# Substitutions in a minibinder against prophage pi1 protein 28

Target, prophage pi1 protein 28: MDKVSTYERPKRTNAPMIKRAEKKEINMLSETKIRRNIETIEQKTCRLKNVIHAIKRQTELVELLEDKLQSGEIKKTDKFGAELTDRFSFFESNFNIPVGTLISLLKDNIEGNTTIASELVAKLGIEVE

Starting binder: PTEQERKDAKLEEVMDDLEQAHAEGRITTEELLEGMKEAPELIDPGSEVGREAFKMLLNIVFQ

The predicted pose of the binder on its target:
């Protein structure tokens, strides 16, 4: 009763039955792995996109603020607040922080986000020059 | 506890609550930012918690 070699029953068409059971089991494992890999790639790609957007937009703000500092339009001790109606103006209206502090915070974030982006690129296998 | 320690503890609690609600899809990014607007005095860049809060907000706003 314990000899279950129906899948190995002769060298011919029990092969379809054995192959079908093996194929079904392999297809379930393959499908599970593929689905998990797709989900992981999607999560990392979404995070990478968000991190790149953050780097770009925060760099643009740093460049804007540094240009205004260079021209003398603002000083590092001027207070920068933010408001909700515009993403660049969010902190201008709601938080009274010195411009110099804001630049420091932005540069810290850019550095941290760049590290995260490099890690994600490596994990995704993307060749970046 | 010092005044800054009370502010930091309150800020951490508010940040954790809002961050979780946002991650679960219960609030939008605008609602998260609106929640943070109610306590701008809690977010002090002179404290480590306040600095982390600002950096998190910057990443949310400029994403």

All structures and binding changes described here were predicted by computer, and none was measured experimentally.

## Design 1: R51Q

In the binder's third helix, R51 hydrogen-bonded to target S104, packed against L105 and formed a salt bridge with D108. With glutamine there, the modelled interface improved, and this design became the current lead. Q51 kept only the L105 contact, while binder N59 and Q63 gained packing on target N109 and A54, respectively. These contacts did not readily explain why giving up a salt bridge helped.

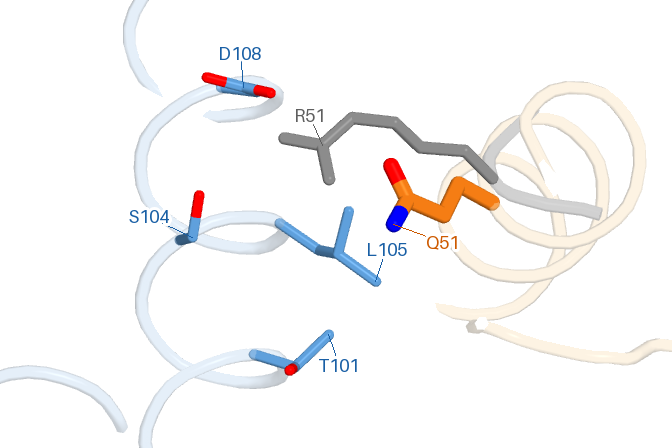
R51Q, with the old side chain in gray, the new one in orange, and target S104, L105 and D108 in blue. In every panel, a dashed line is a polar contact in that particular model; a bond that most other predictions lack is treated as absent in the text.

## Design 2: Q63Y

Tyrosine replaced the binder's terminal Q63, which rested against target N50 and A54. Predicted binding was essentially unchanged, so the substitution was not kept. The ring reached the same partners, while some packing elsewhere was lost.

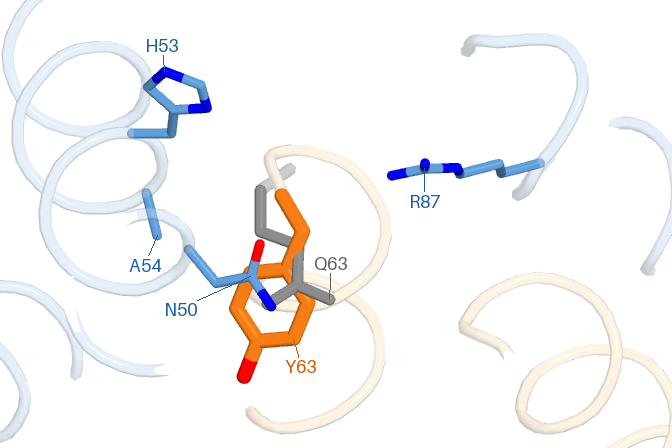
Q63Y beside target N50, H53, A54 and R87.

## Design 3: K37V

Binder K37, in helix 2, lay against target F90. Valine made little difference to the modelled interface, and lysine stayed. V37 touched target F91 instead, perhaps an even trade of nonpolar contacts.

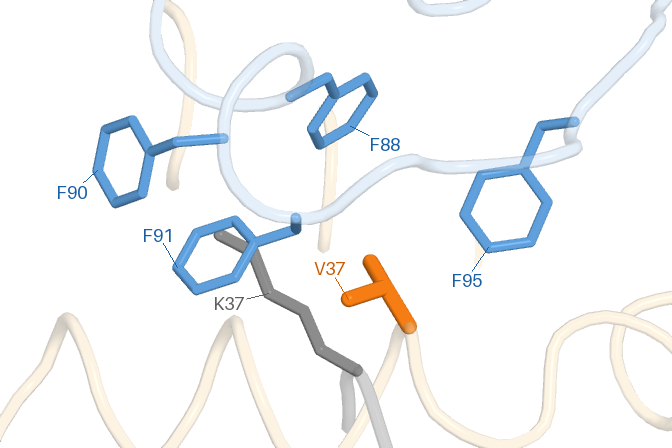
K37V near target F90 and F91.

## Design 4: Q51R+F54M

Both positions lay in binder helix 3, where Q51 touched target L105 and F54 nestled among target F91, F95, I97, L102 and L105. The modelled interface deteriorated sharply, and the pair was dropped. No reliable binding arrangement emerged. Flexible methionine may have filled the hydrophobic patch less well than the ring in this background, but its effect was not isolated.

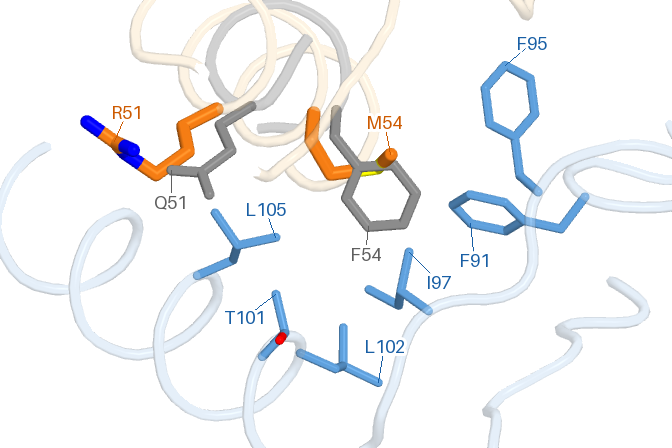
Q51R+F54M with target F91, F95, I97 and L105.

## Design 5: I43V+L57S+F62L

The binder's loop residue I43 touched target F95. In helix 3, L57 met target F91 and F95, while F62 met target Q58, L61, R87, F88 and F91. Together the substitutions were predicted to weaken binding greatly, and the binder could not be placed with confidence. Each removed nonpolar bulk, probably leaving the target's aromatic rings poorly covered.

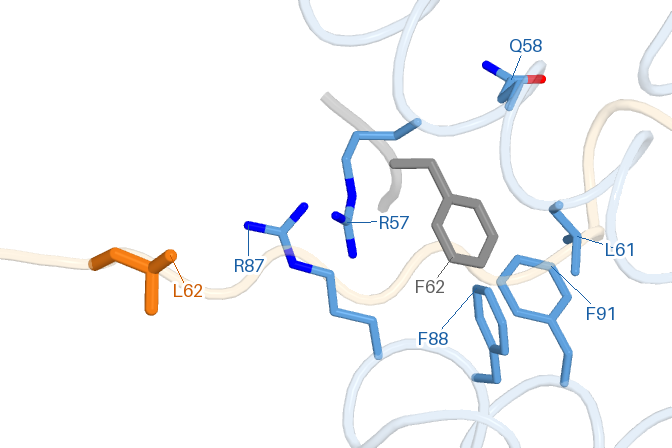
F62L, overlaid on the earlier pose, among target L61, F88 and F91.

## Design 6: F54W+L57F+L58K

Binder F54, L57 and L58 formed a hydrophobic face of helix 3 around target F91, with L58 also reaching target L102 and L106. The modelled interface deteriorated severely, leaving no trustworthy contacts. Burying a lysine's charge is costly, and the larger rings could also have caused crowding.

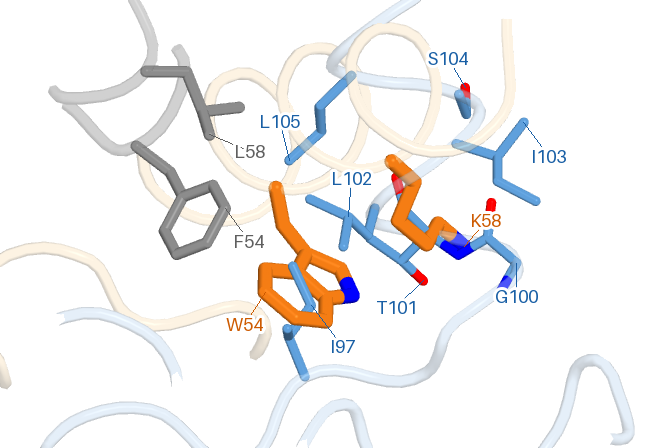
F54W+L58K, overlaid on the earlier pose, near target I97, L102 and L105.

## Design 7: K37F+P40I+Q63V

In binder helix 2, K37 touched target F90 and P40 touched target N94; at the tail, Q63 met target N50 and A54. Much weaker binding was predicted for this combination. Its docking was uncertain, so contacts could not show whether the helix or the tail was responsible.

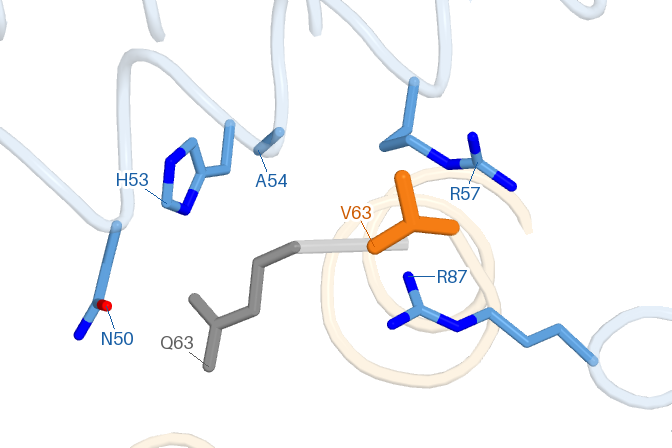
Q63V, overlaid on the earlier pose, beside target N50 and A54.

## Design 8: L58W+V61E+Q63K

Binder L58 sat among target F91, L102 and L106. One turn along, V61 met target R87 and F91, and Q63 met target N50 and A54. The substitutions made the modelled interface far worse, with no dependable placement. An oversized tryptophan or a glutamate against nonpolar surface could each have contributed.

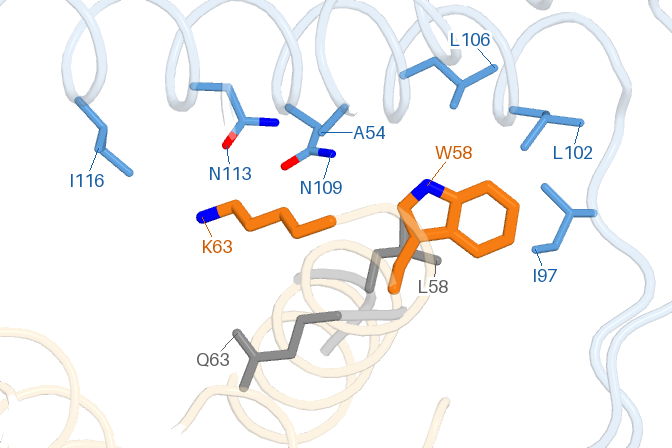
L58W+Q63K with target A54, L102 and L106.

## Design 9: F54L+L58M+N59S

Binder F54 and L58 covered the hydrophobic patch around target F91 and L102, while N59 hydrogen-bonded to target Q58, N109 and N113. Predicted binding fell steeply, and no convincing complex formed. Serine may have been too short for that polar network, and the other replacements, though hydrophobic, altered the packing shape.

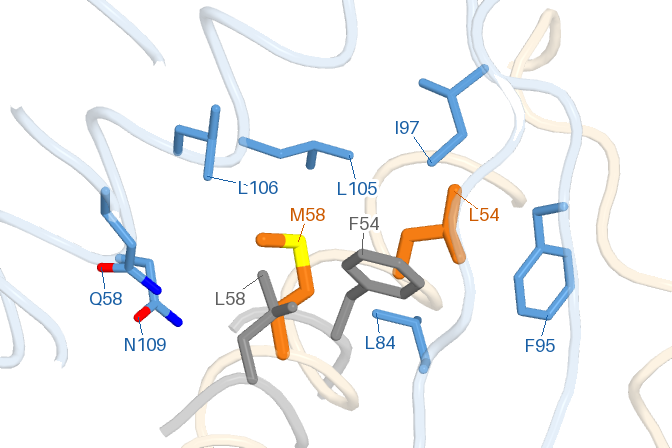
F54L+L58M near target F95, I97, L105 and L106.

## Design 10: K37R+N59D+Q63L

This design altered binder K37, against target F90; N59, bonded to target Q58, N109 and N113; and Q63, against target N50 and A54. The modelled interface deteriorated greatly, and its geometry was unresolved. Unlike asparagine, a charged aspartate side chain cannot donate hydrogen bonds, which offered one possible cause.

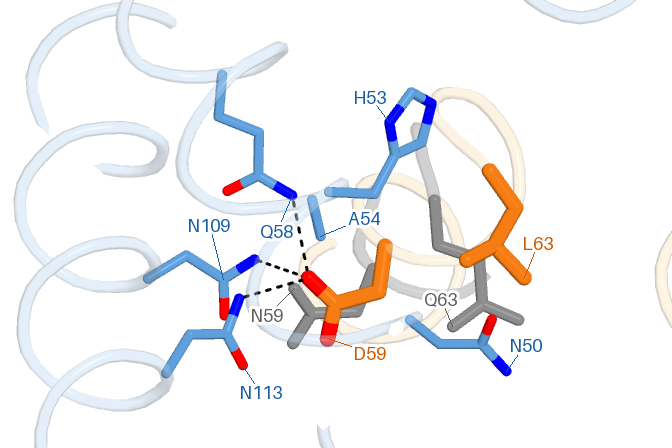
N59D+Q63L with target N50, Q58, N109 and N113.

## Design 11: Q51R+V61A

Near opposite ends of binder helix 3, Q51 touched target L105 and V61 touched target R87 and F91. The pair was predicted to weaken binding, so design 1 remained the current lead. R51 regained its bonds to target S104 and D108, while A61 made only a backbone hydrogen bond with target R87. Binder K55 lost its salt bridge to target D108. Reversing R51Q might alone have accounted for the decline.

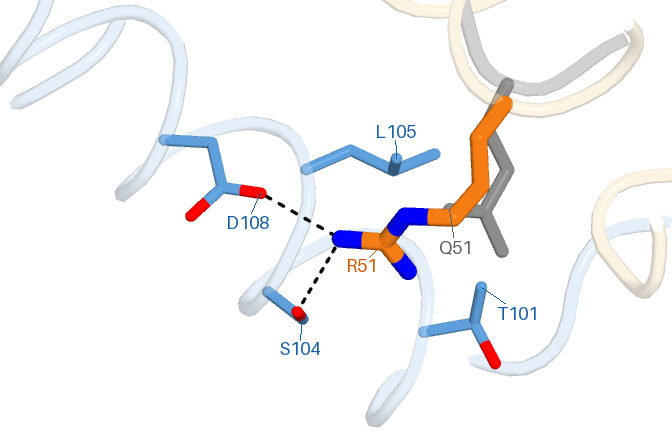
Q51R beside target S104, L105 and D108.

## Design 12: P40L+Q51D+Q63W

Binder P40 had contacted target N94, Q51 target L105, and Q63 target N50 and A54. A large loss of predicted binding followed, without a credible docking position. Aspartate may have been repelled by target D108, although either bulkier replacement could also have interfered.

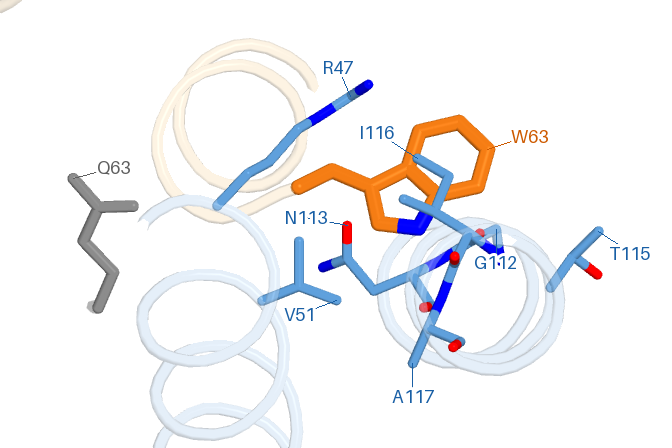
Q63W, overlaid on the earlier pose, with target R47, V51 and I116.

## Design 13: Q51R+F54M+Q63Y

Here the substitutions of designs 2 and 4 were combined. Binder Q51 had touched target L105, F54 the patch around target F91 and F95, and Q63 target N50 and A54. The modelled interface improved greatly, making this the current lead.

R51 again bonded to target S104 and D108, and M54 packed against target F91, F95 and L105. Y63 kept the tail's packing and added backbone hydrogen bonds with target H53 and R57. Binder E30 and L33 also engaged target R87. Tyrosine had been neutral alone and the other pair strongly unfavorable, so their effects depended on one another. Perhaps a better-anchored tail let the altered helix settle.

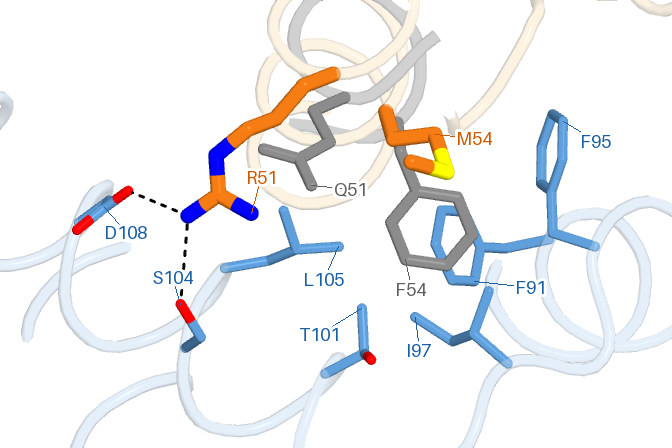
Q51R+F54M with target F91, F95, S104 and D108.

## Design 14: E30R

Arginine replaced E30 in binder helix 2, the salt-bridge partner of target R87. This single substitution was predicted to weaken binding severely and was discarded. R30 found no lasting contact, probably because attraction to the target's arginine had become repulsion.

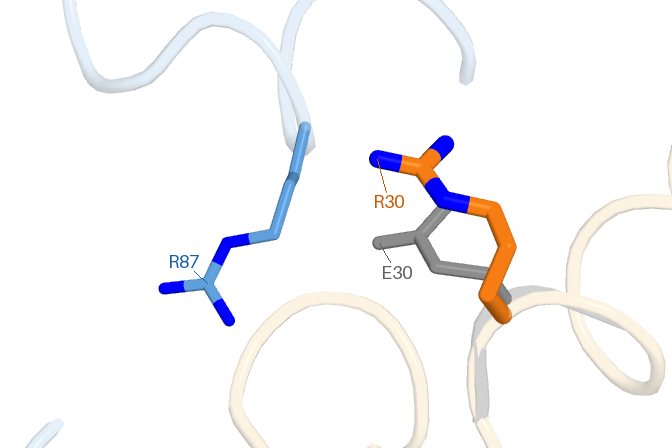
E30R and target R87.

## Design 15: K55G+Y63H

Binder K55, in helix 3, contacted target L105 and N109 and paired with target D108. Binder Y63 touched target N50, H53, A54 and R57. The modelled interface deteriorated drastically, and the binder's position became uncertain. Glycine could not form the salt bridge and may have loosened the helix, while histidine may have anchored the tail less well.

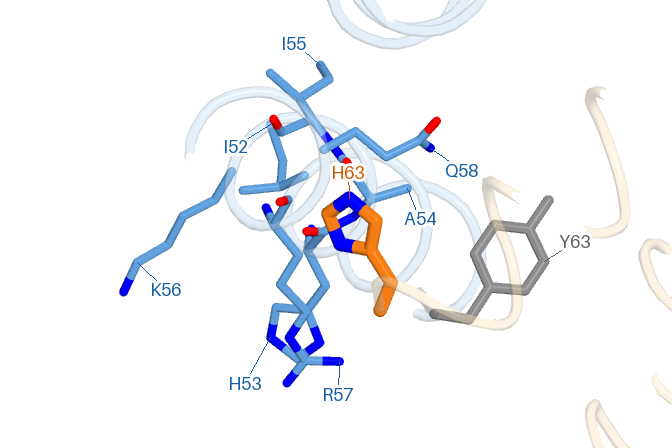
Y63H, overlaid on the earlier pose, near target H53, A54 and R57.

## Design 16: A23L+E24W+K55R

In binder helix 1, A23 grazed target Q43 and E24 made a backbone hydrogen bond with it; in helix 3, K55 paired with target D108. Predicted binding weakened, and design 13 stayed the current lead. L23 and W24 both packed against target Q43, with L23 also reaching target R47. R55 hydrogen-bonded to target N109 but lacked the salt bridge, and binder N59 lost its own bond to N109. The added packing apparently did not repay the lost polar interactions.

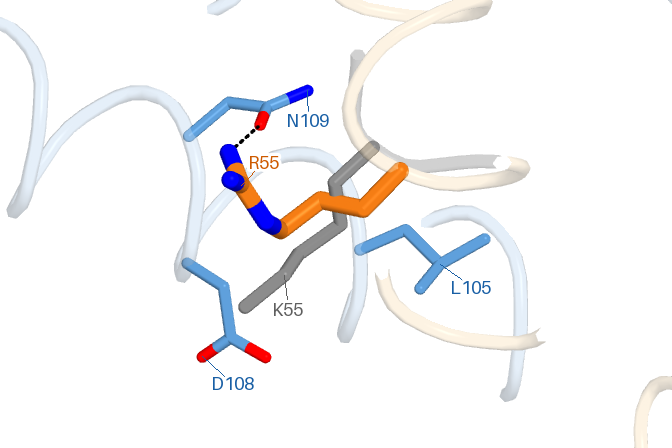
K55R beside target L105, D108 and N109.

## Design 17: P40A+V61A

Binder P40, in helix 2, only brushed target N94, while V61, in helix 3, rested on target R87 and F88. With alanine at both, the modelled interface improved, giving a new current lead. A40 packed against target F90, and A61 kept valine's partners. Binder L58 gained target F88 and L106, and binder F62 formed a backbone-to-backbone hydrogen bond with target A54, though some contacts elsewhere were lost. Alanine suits helices better than proline or valine and may have allowed closer seating, but neither substitution could be credited alone.

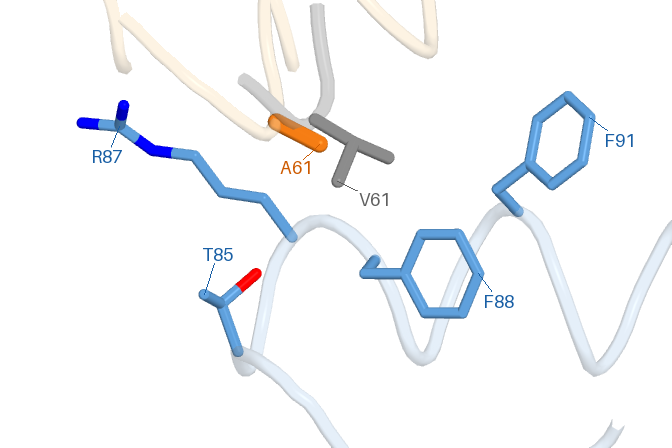
V61A near target R87, F88 and F91.

## The final design

Design 17 was the best overall, with far stronger predicted binding than the start, from which it differed by P40A+F54M+V61A+Q63Y.

Final sequence: PTEQERKDAKLEEVMDDLEQAHAEGRITTEELLEGMKEAAELIDPGSEVGREAMKMLLNIAFY

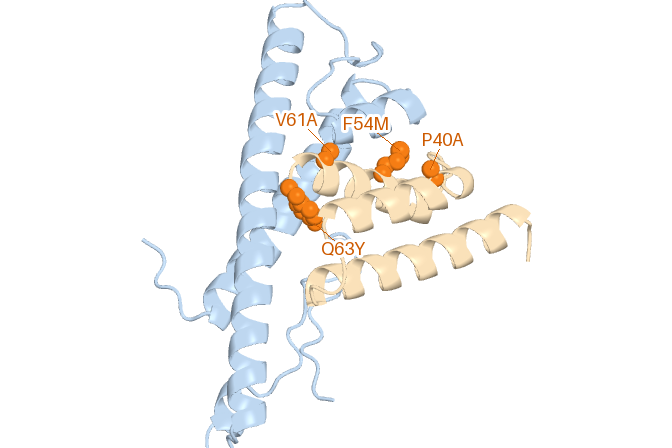
The final complex, with the target pale blue, the binder pale orange and side chains differing from the start as orange spheres.

## What this target wants from a binder

The predictions favored a hydrophobic face on binder helix 3, with M54, L57, L58 and F62 covering target F88, F90, F91, F95 and nearby leucines. Polar partners surrounded it: acidic binder E30 for target R87, basic binder R51 and K55 for target D108, and the amide of binder N59 for target Q58, N109 and N113. In the binder, R51 with M54 was favored only alongside Y63, and alanines at 40 and 61 were favored as a pair.

The clearest thing to avoid was a positive charge at binder position 30. The predictions also disfavored combinations that put polar, charged or oversized side chains on the hydrophobic face, or replaced binder K55 or N59, although those designs did not isolate a single cause.